Mutational analysis of a nanobody against a bacterial heavy-metal-associated domain

The target was a heavy-metal-associated domain-containing protein from Bacteria.

Target sequence: MLVPKSMCREGDMVKKLELNIEGMSCPHCVQAVRSTLEGLPGVESVLVELSDKKATLDVDDDFDVALAVTAVEETGFSVV

Starting nanobody (VHH), numbered sequentially along the chain, as is the target: QVQLVESGGGLVQAGGSLRLSCAASGFTFEDVGMHWYRQAPGKEREWVAAISSRRGRTHYADSVKGRFTISRDNAKNTVYLQMNSLKPEDTAVYYCNVLVEIARSRYPHYWGQGTQVTVSS

Modelled complex:
């Protein structure tokens, strides 16, 4: 039995998750959203773009999108 | 059309056990995480437990850790909540919940009608 690179990589699939977020109006809002999302289990990276009102996350294939939506809503913003 | 139907609630004495079920339809069940929430009278709905889609990773609110177990059966499109060592403060309507993508970047919550759990001393 081989333990090949492909086996490790198949278990590490990364997916993009995009969230449209209303209510972000300043750099502090961006930092709050980014910090909250980066703390979630299964999140690899987070990009928050104020001009586009969007958060883009790289997440594992088992990531529960409800975690991200709930976290954003708890910071006071809406996921639309 | 997404549907969630909870069952298994009832009246039980403190220290007892109940098993809740949630039958799901209208979406690809094995691709999404499933959740239980509860709402006691006069209180806001609170999260109870979650289970991930593929690896079945489970998460619990501190108030139920060690007493409640969430599980899923992808062949039956059903999620369960095994509730042991029940306390009067567990009295609530229990709701099954899922987020399903309906468009790019749109993940609305879907809720069942709920099942009443009442724990008497």
């Amino acid at each position: 039995m081989l333990v090949p690179k492909s086996m490790c990589r198949e278990g590490d699939m990364v997916k993009k998750l995009e969230l449209n977020i209303e209510g972000m109006s300043c750099p502090h809002c961006v930092q709050a959203v980014r910090s909250t999302l980066e703390g979630l289990p299964g999140v690899e990276s987070v990009l928050v773009e104020l001009s586009d009102k969007k958060a883009t996350l790289d997440v594992d294939d088992d990531f529960d999108v409800a975690l991200a939506v709930t976290a954003v809503e708890e910071t006071g913003f809406s996921v639309v | 059309q997404v549907q969630l139907v909870e069952s298994g609630g009832g009246l039980v004495q403190a220290g007892g056990s109940l098993r809740l079920s949630c039958a799901a339809s209208g979406f690809t069940f094995e691709d999404v995480g499933m959740h239980w929430y509860r709402q006691a009278p006069g209180k806001e709905r609170e999260w109870v437990a979650a289970i991930s889609s593929r690896r079945g990773r489970t998460h619990y609110a501190d108030s139920v850790k060690g007493r409640f177990t969430i599980s899923r059966d992808n062949a039956k499109n059903t999620v369960y909540l095994q509730m042991n060592s029940l306390k009067p403060e567990d009295t609530a309507v229990y709701y099954c919940n899922v987020l399903v993508e309906i468009a790019r970047s749109r993940y609305p919550h879907y809720w069942g009608q709920g099942t009443q759990v009442t724990v008497s001393s």

No binding measurements enter this account; every structure and every effect described is a computed prediction.

(1) The L99V+S105G mutant was predicted to gain affinity over the starting nanobody. In CDR3, Val99 still lay against the target's helix at Val65 and Ala66 but no longer reached Val69, which the binder's Tyr107 now touched. Ser105 had rested on the target's Glu18, whereas Gly105 formed a main-chain hydrogen bond with Asn20 of the same strand, as did the binder's Arg104. Removing the side chain may have let the loop approach the strand, although neither mutation was tested alone. This mutant became the parent sequence.

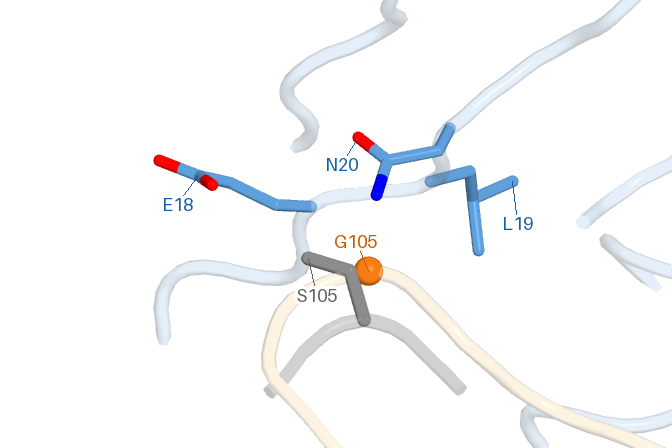
S105G beside target Glu18, Leu19 and Asn20, with the old side chain in gray, the new residue in orange and the target's residues in blue. Here and below, any dashes link polar atoms that lie close in one sampled model; a bond that most other predictions lack is treated as absent in the text.

(2) For modelled binding to the target, G33L+S53N was very harmful. In the parent sequence, Gly33 of CDR1 only grazed the target's Asp64, while Ser53 of CDR2 hydrogen-bonded to Asp62 through both backbone and side chain. The mutant could not be placed reliably on the target. Leucine offers no polar group to this acidic loop, but either mutation could have been responsible.

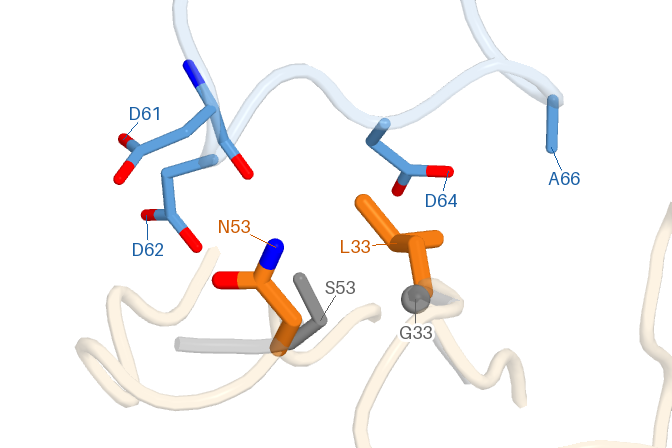
G33L+S53N laid onto the parent's pose, near target Asp61, Asp62, Asp64 and Ala66.

(3) My reading of the prediction for R55K+G105R was a probable loss in affinity. Arg55 of CDR2 had formed salt bridges with the target's Asp60, Asp61 and Asp62; Lys55 still touched Asp62 but paired its charge with Asp12 instead. Arg105 gained a salt bridge to the target's Glu18, yet both CDR3 backbone bonds to Asn20 disappeared. New contacts elsewhere, including a hydrogen bond from binder Tyr37 to target Thr70, apparently did not compensate.

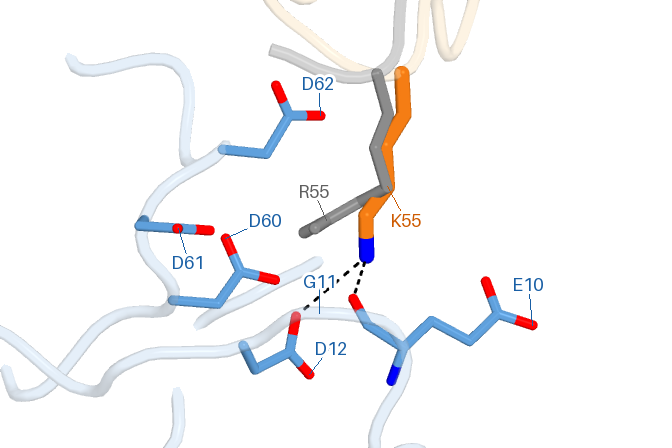
R55K with target Asp12, Asp60, Asp61 and Asp62.

(4) In the R55N mutant, predicted recognition of the target was far poorer than in the parent sequence, and no dependable complex emerged. This single mutation isolated the importance of the binder's Arg55. Its long side chain and broad, positive guanidinium group could engage several target aspartates at once, which a short, neutral amide presumably could not.

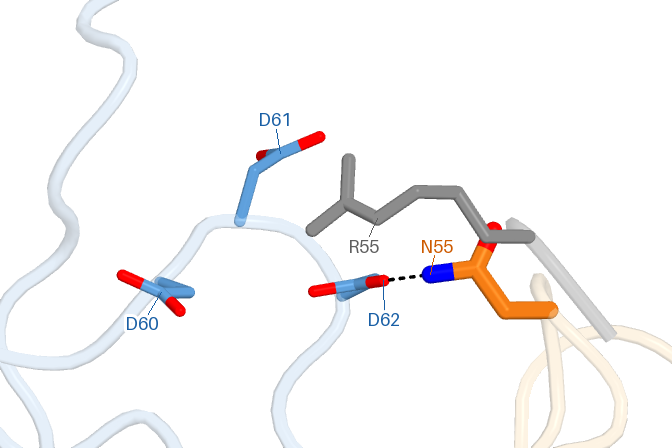
R55N beside target Asp60, Asp61 and Asp62.

(5) With H109K, the computed hold of the binder on the target loosened. His109 of CDR3 had lain against Val69 and hydrogen-bonded to Glu73 on the target's helix. Lysine made a salt bridge with Glu73 but gave up Val69, and the bond from binder Arg104 to target Asn20 was among the other losses. A ring that both packs and hydrogen-bonds seemed to suit this site better than a flexible cation.

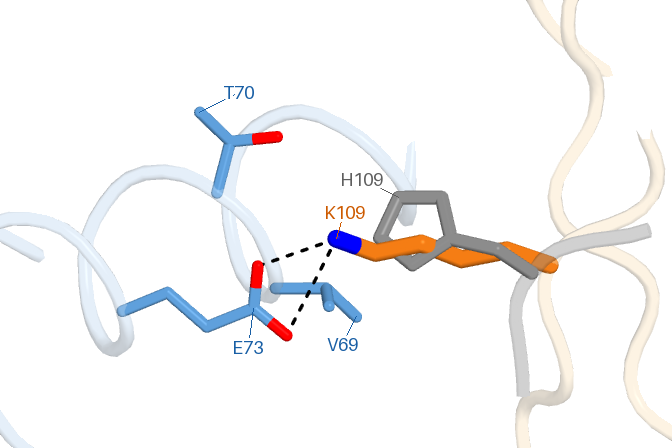
H109K beside target Val69, Thr70 and Glu73.

(6) The R54P+R106I mutant was predicted to keep roughly the affinity of the parent sequence and was not carried forward. In CDR2, Pro54 touched only the target's Asp62, losing the hydrogen bonds of Arg54 and those of neighbouring Ser53. In CDR3, Ile106 still packed against the target's Val80 without bonding to its backbone. Relief of the repulsion between binder Arg54 and target Lys15 may have offset these losses.

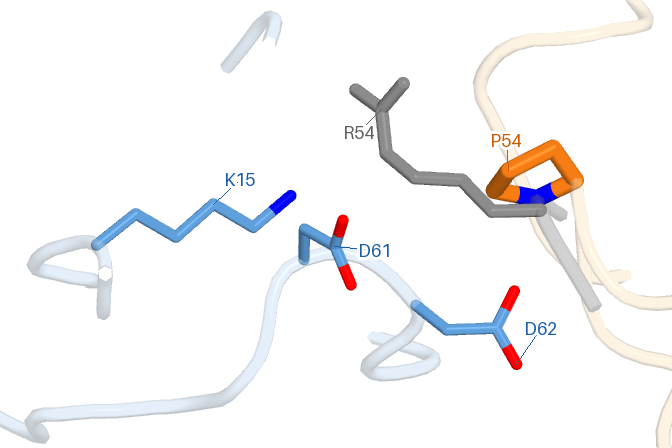
R54P with target Lys15, Asp61 and Asp62.

(7) For predicted binding, S52D+R106N was harmful. Asn106 reproduced the contacts of Arg106 with the target's Val80. Asp52, however, replaced a CDR2 hydrogen bond to the target's Asp62 with a nearby like charge, and the binder's Ser53 and Arg54 also lost their hydrogen bonds to that residue. Repulsion at the acidic loop was thus the likelier cause, though it was not isolated.

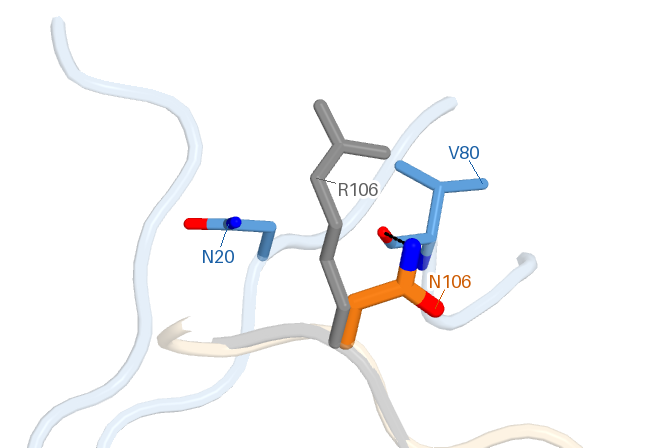
R106N beside target Asn20 and Val80.

(8) I read the computed result for G33H as a probable gain in affinity. Where glycine had scarcely reached the target, the histidine in CDR1 packed against the target's Asp62 and Asp64 and hydrogen-bonded to the Asp62 backbone. A polar ring appeared to fill unused space, outweighing the loss of binder Ser53's backbone bond to Asp62 and of binder Val99's contact with Val65. The mutation was added to the parent sequence.

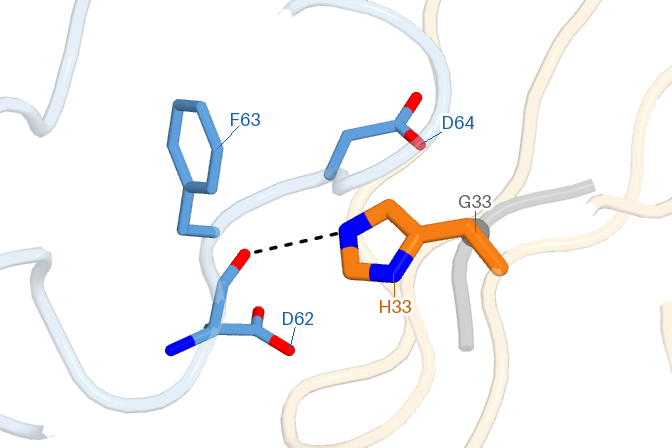
G33H with target Asp62, Phe63 and Asp64.

(9) In the R55I+G105T mutant, modelled recognition was far poorer than in the parent sequence, with no credible binding mode. Isoleucine could not replace the salt bridges that Arg55 now made with the target's Asp61 and Asp62. Threonine added a branched side chain where the Gly105 backbone met the target's Asn20. Since R55N alone had been as damaging, the role of Thr105 remained uncertain.

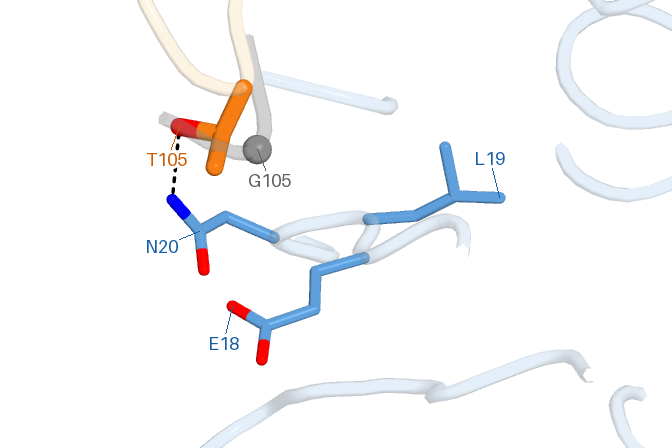
G105T beside target Glu18, Leu19 and Asn20.

(10) With R54K+Y107R, the predicted hold on the target loosened greatly, and the binder found no settled position. Lysine conserved the charge with which Arg54 had been pairing with the target's Asp61. The more drastic change was in CDR3, where Tyr107 had covered the target's Leu17, Leu19, Val65, Val69 and Val79. This hydrophobic patch between strand and helix was probably a poor home for a charged group.

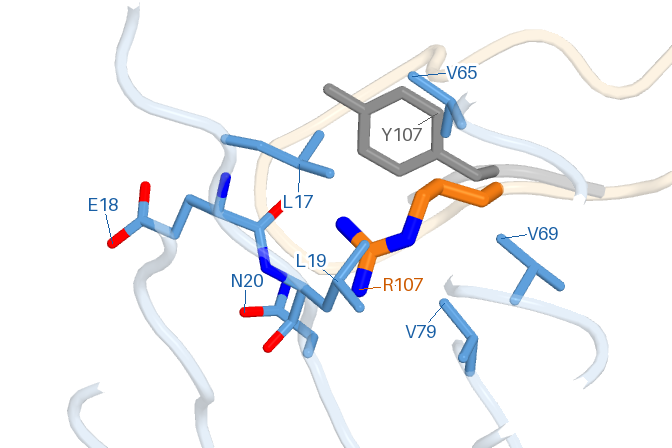
Y107R laid onto the parent's pose, among target Leu17, Leu19, Val65, Val69 and Val79.

(11) The S52N+R55Y mutant was expected to lose affinity. Asn52 kept the serine's hydrogen bond to the target's Asp62 and added packing and a bond to its backbone, while the binder's His33 shifted from Asp62 to Phe63. Tyr55 still lay against Asp62 but made no salt bridges. The complex could therefore form without a cation at position 55, although the added neutral contacts seemingly did not replace it.

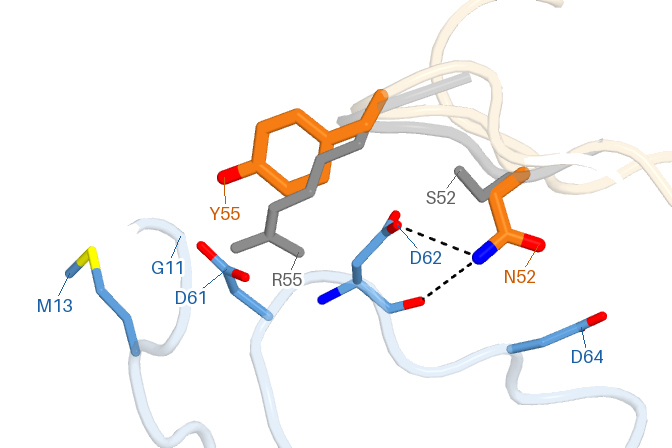
S52N+R55Y near target Asp61, Asp62 and Asp64.

(12) For computed binding, H35R+R55P was severely harmful. His35 of CDR1 had hydrogen-bonded to the target's Asp64 and touched Ala66, a site that a longer arginine might overfill. Proline removed the Arg55 salt bridges and would also constrain the CDR2 backbone. No trustworthy complex was obtained, so the two effects could not be separated.

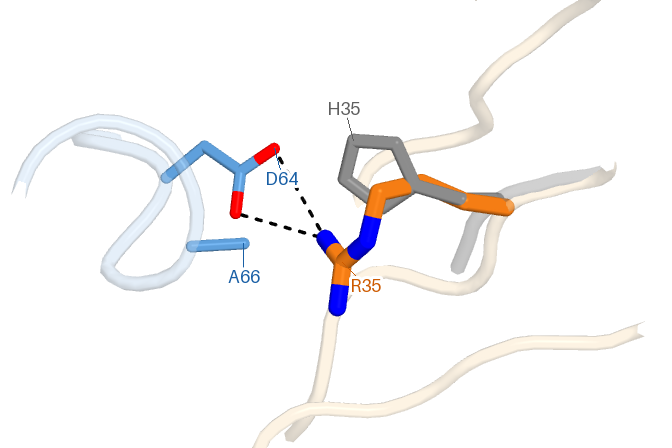
H35R beside target Asp64 and Ala66.

(13) My reading of the prediction for R55H+Y107R was a probable large loss in affinity. Histidine, shorter than arginine and mostly neutral, was unlikely to bridge the target's Asp61 and Asp62, while Arg107 again brought charge to the target's hydrophobic patch. With both sites altered, the mutant had no convincing placement.

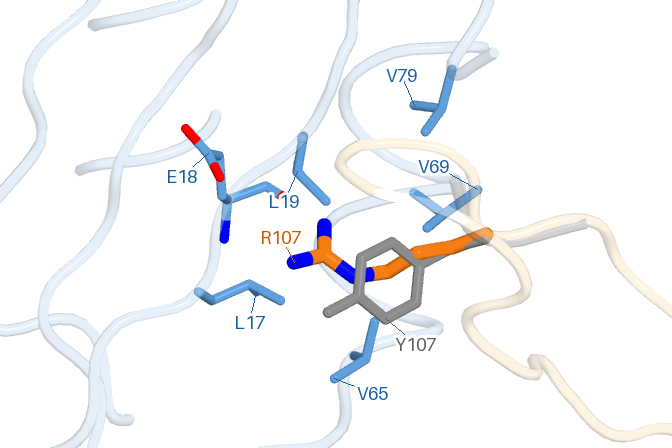
Y107R laid onto the parent's pose, with target Leu17, Leu19, Val65, Val69 and Val79.

(14) In the S52Q+Y107E mutant, predicted recognition was far poorer than in the parent sequence, and the docking was unreliable. Glutamine lengthened the small side chain that had bonded to the target's Asp62, and glutamate replaced the ring lying on the target's leucines and valines. Charges of both signs at binder position 107 had now accompanied large losses, suggesting a need for nonpolar surface, though each came with a second mutation.

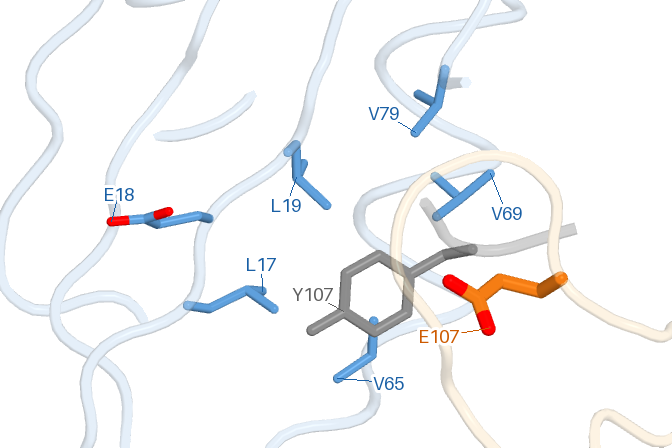
Y107E among target Leu17, Leu19, Val65, Val69 and Val79.

(15) With R104K+R106T, the modelled hold of the binder on the target tightened. In CDR3, Lys104 preserved the arginine's packing and salt bridge with the target's Glu18 and its backbone bond to Asn20. Thr106 likewise kept the packing and hydrogen bond at the target's Val80. These unchanged contacts did not explain the gain, but suggested that neither site required arginine. Both mutations entered the parent sequence.

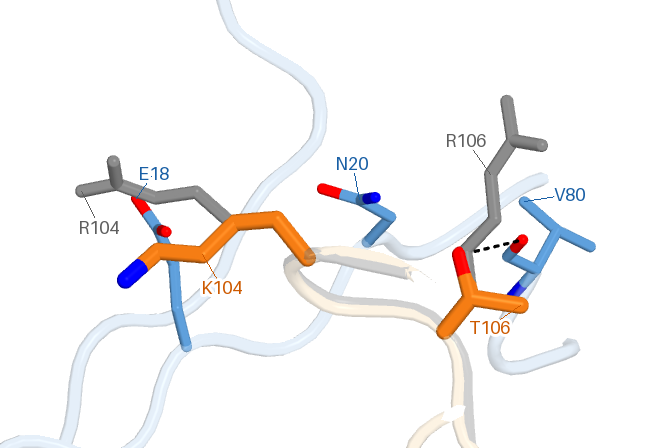
R104K+R106T with target Glu18, Asn20 and Val80.

(16) The S52D+V99R mutant was predicted to lose much of its affinity and yielded no well-defined complex. Asp52 again set a negative charge beside the target's Asp62. Arg99 replaced a compact valine resting on Ala66 of the target's helix. The loss exceeded that of the earlier S52D mutant, hinting that a long cation fitted poorly there, although the other mutations differed too.

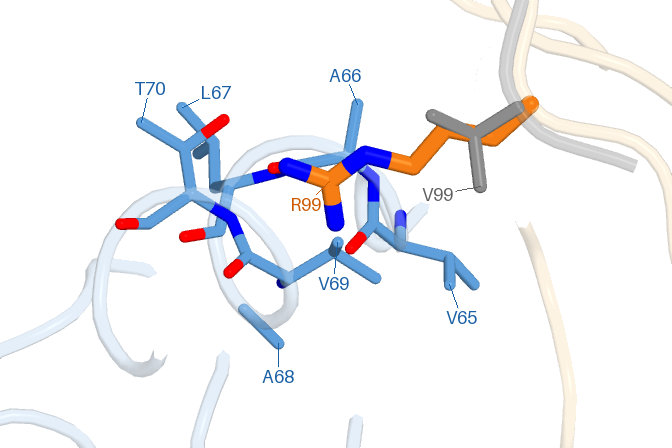
V99R laid onto the parent's pose, beside target Val65, Ala66, Val69 and Thr70.

(17) For predicted binding, S53F+R54K was beneficial. Ser53 had by now only brushed the target's Asp62, whereas Phe53 packed against it and restored a backbone hydrogen bond; the binder's His33 also gained contact with the target's Phe63. Lys54 retained the arginine's contacts, including the salt bridge to the target's Asp61. The contacts pointed to the phenylalanine, without a single mutant to confirm this, and the pair was adopted into the parent sequence.

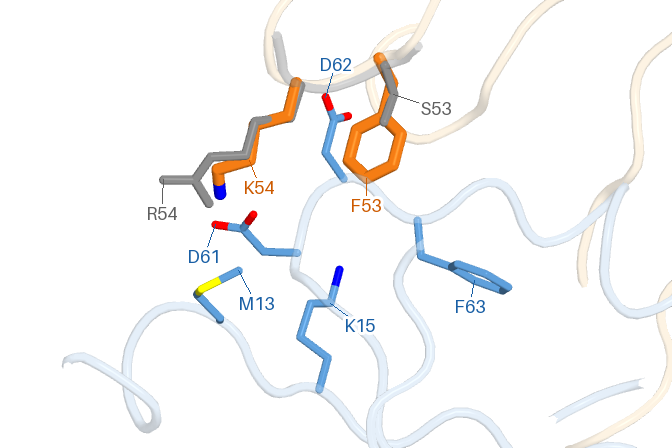
S53F+R54K with target Asp61, Asp62 and Phe63.

(18) I read the computed result for S52N+G105Q as a probable large loss in affinity, and no pose could be assigned with confidence. Asparagine at binder position 52 had earlier been compatible with bonding to the target's Asp62, albeit before Phe53 was present. Suspicion therefore fell more on Gln105, which may have disturbed the main-chain pairing that glycine made with the target's Asn20.

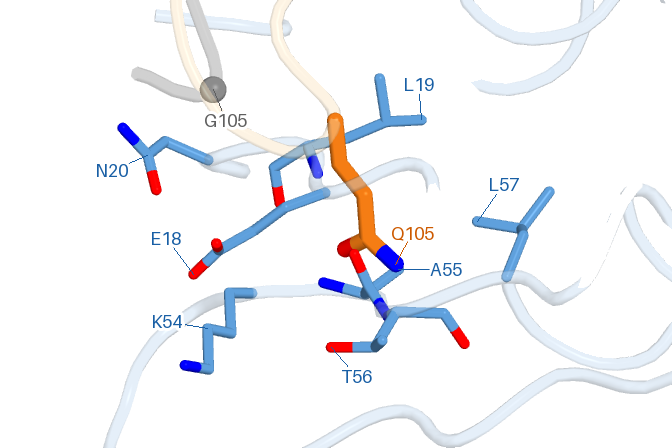
G105Q laid onto the parent's pose, near target Glu18, Leu19 and Asn20.

The best design overall was the product of mutant 17, carrying G33H+S53F+R54K+L99V+R104K+S105G+R106T. Its interface was modelled with confidence, and it was predicted to bind far better than the starting nanobody.

Final sequence: QVQLVESGGGLVQAGGSLRLSCAASGFTFEDVHMHWYRQAPGKEREWVAAISFKRGRTHYADSVKGRFTISRDNAKNTVYLQMNSLKPEDTAVYYCNVVVEIAKGTYPHYWGQGTQVTVSS

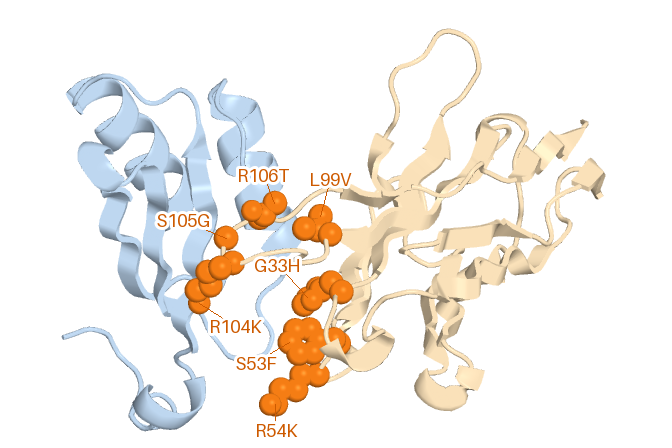
The final complex, with the target in pale blue, the binder in pale orange and the side chains that differ from the start as orange spheres.

At the target's acidic loop, centred on Asp61, Asp62 and Asp64, the predictions favored positive charge supported by hydrogen bonds and ring packing. Binder position 55 called for arginine, since every mutant replacing it fared worse, even with lysine. Position 54 was more permissive. Small, neutral Ser52, Phe53, and histidines at 33 and 35 completed this surface.

Along the target's strand and helix, the predictions favored a cation at binder position 104 for Glu18, glycine at 105 for backbone pairing with Asn20, and the aromatic Tyr107 over Leu17, Leu19, Val65 and Val69. Compact Val99 suited the target's Ala66, and His109 served both Val69 and Glu73. Position 106 reached the target's Val80 with varied side chains, threonine among them.

The changes to avoid were loss of Arg55, lysine at 109 and, on the weaker evidence of paired mutations, an acid at 52, charge at 107, arginine at 35 or 99, and a side chain at 105. A new salt bridge was not favored when it came at the expense of existing packing or backbone hydrogen bonds.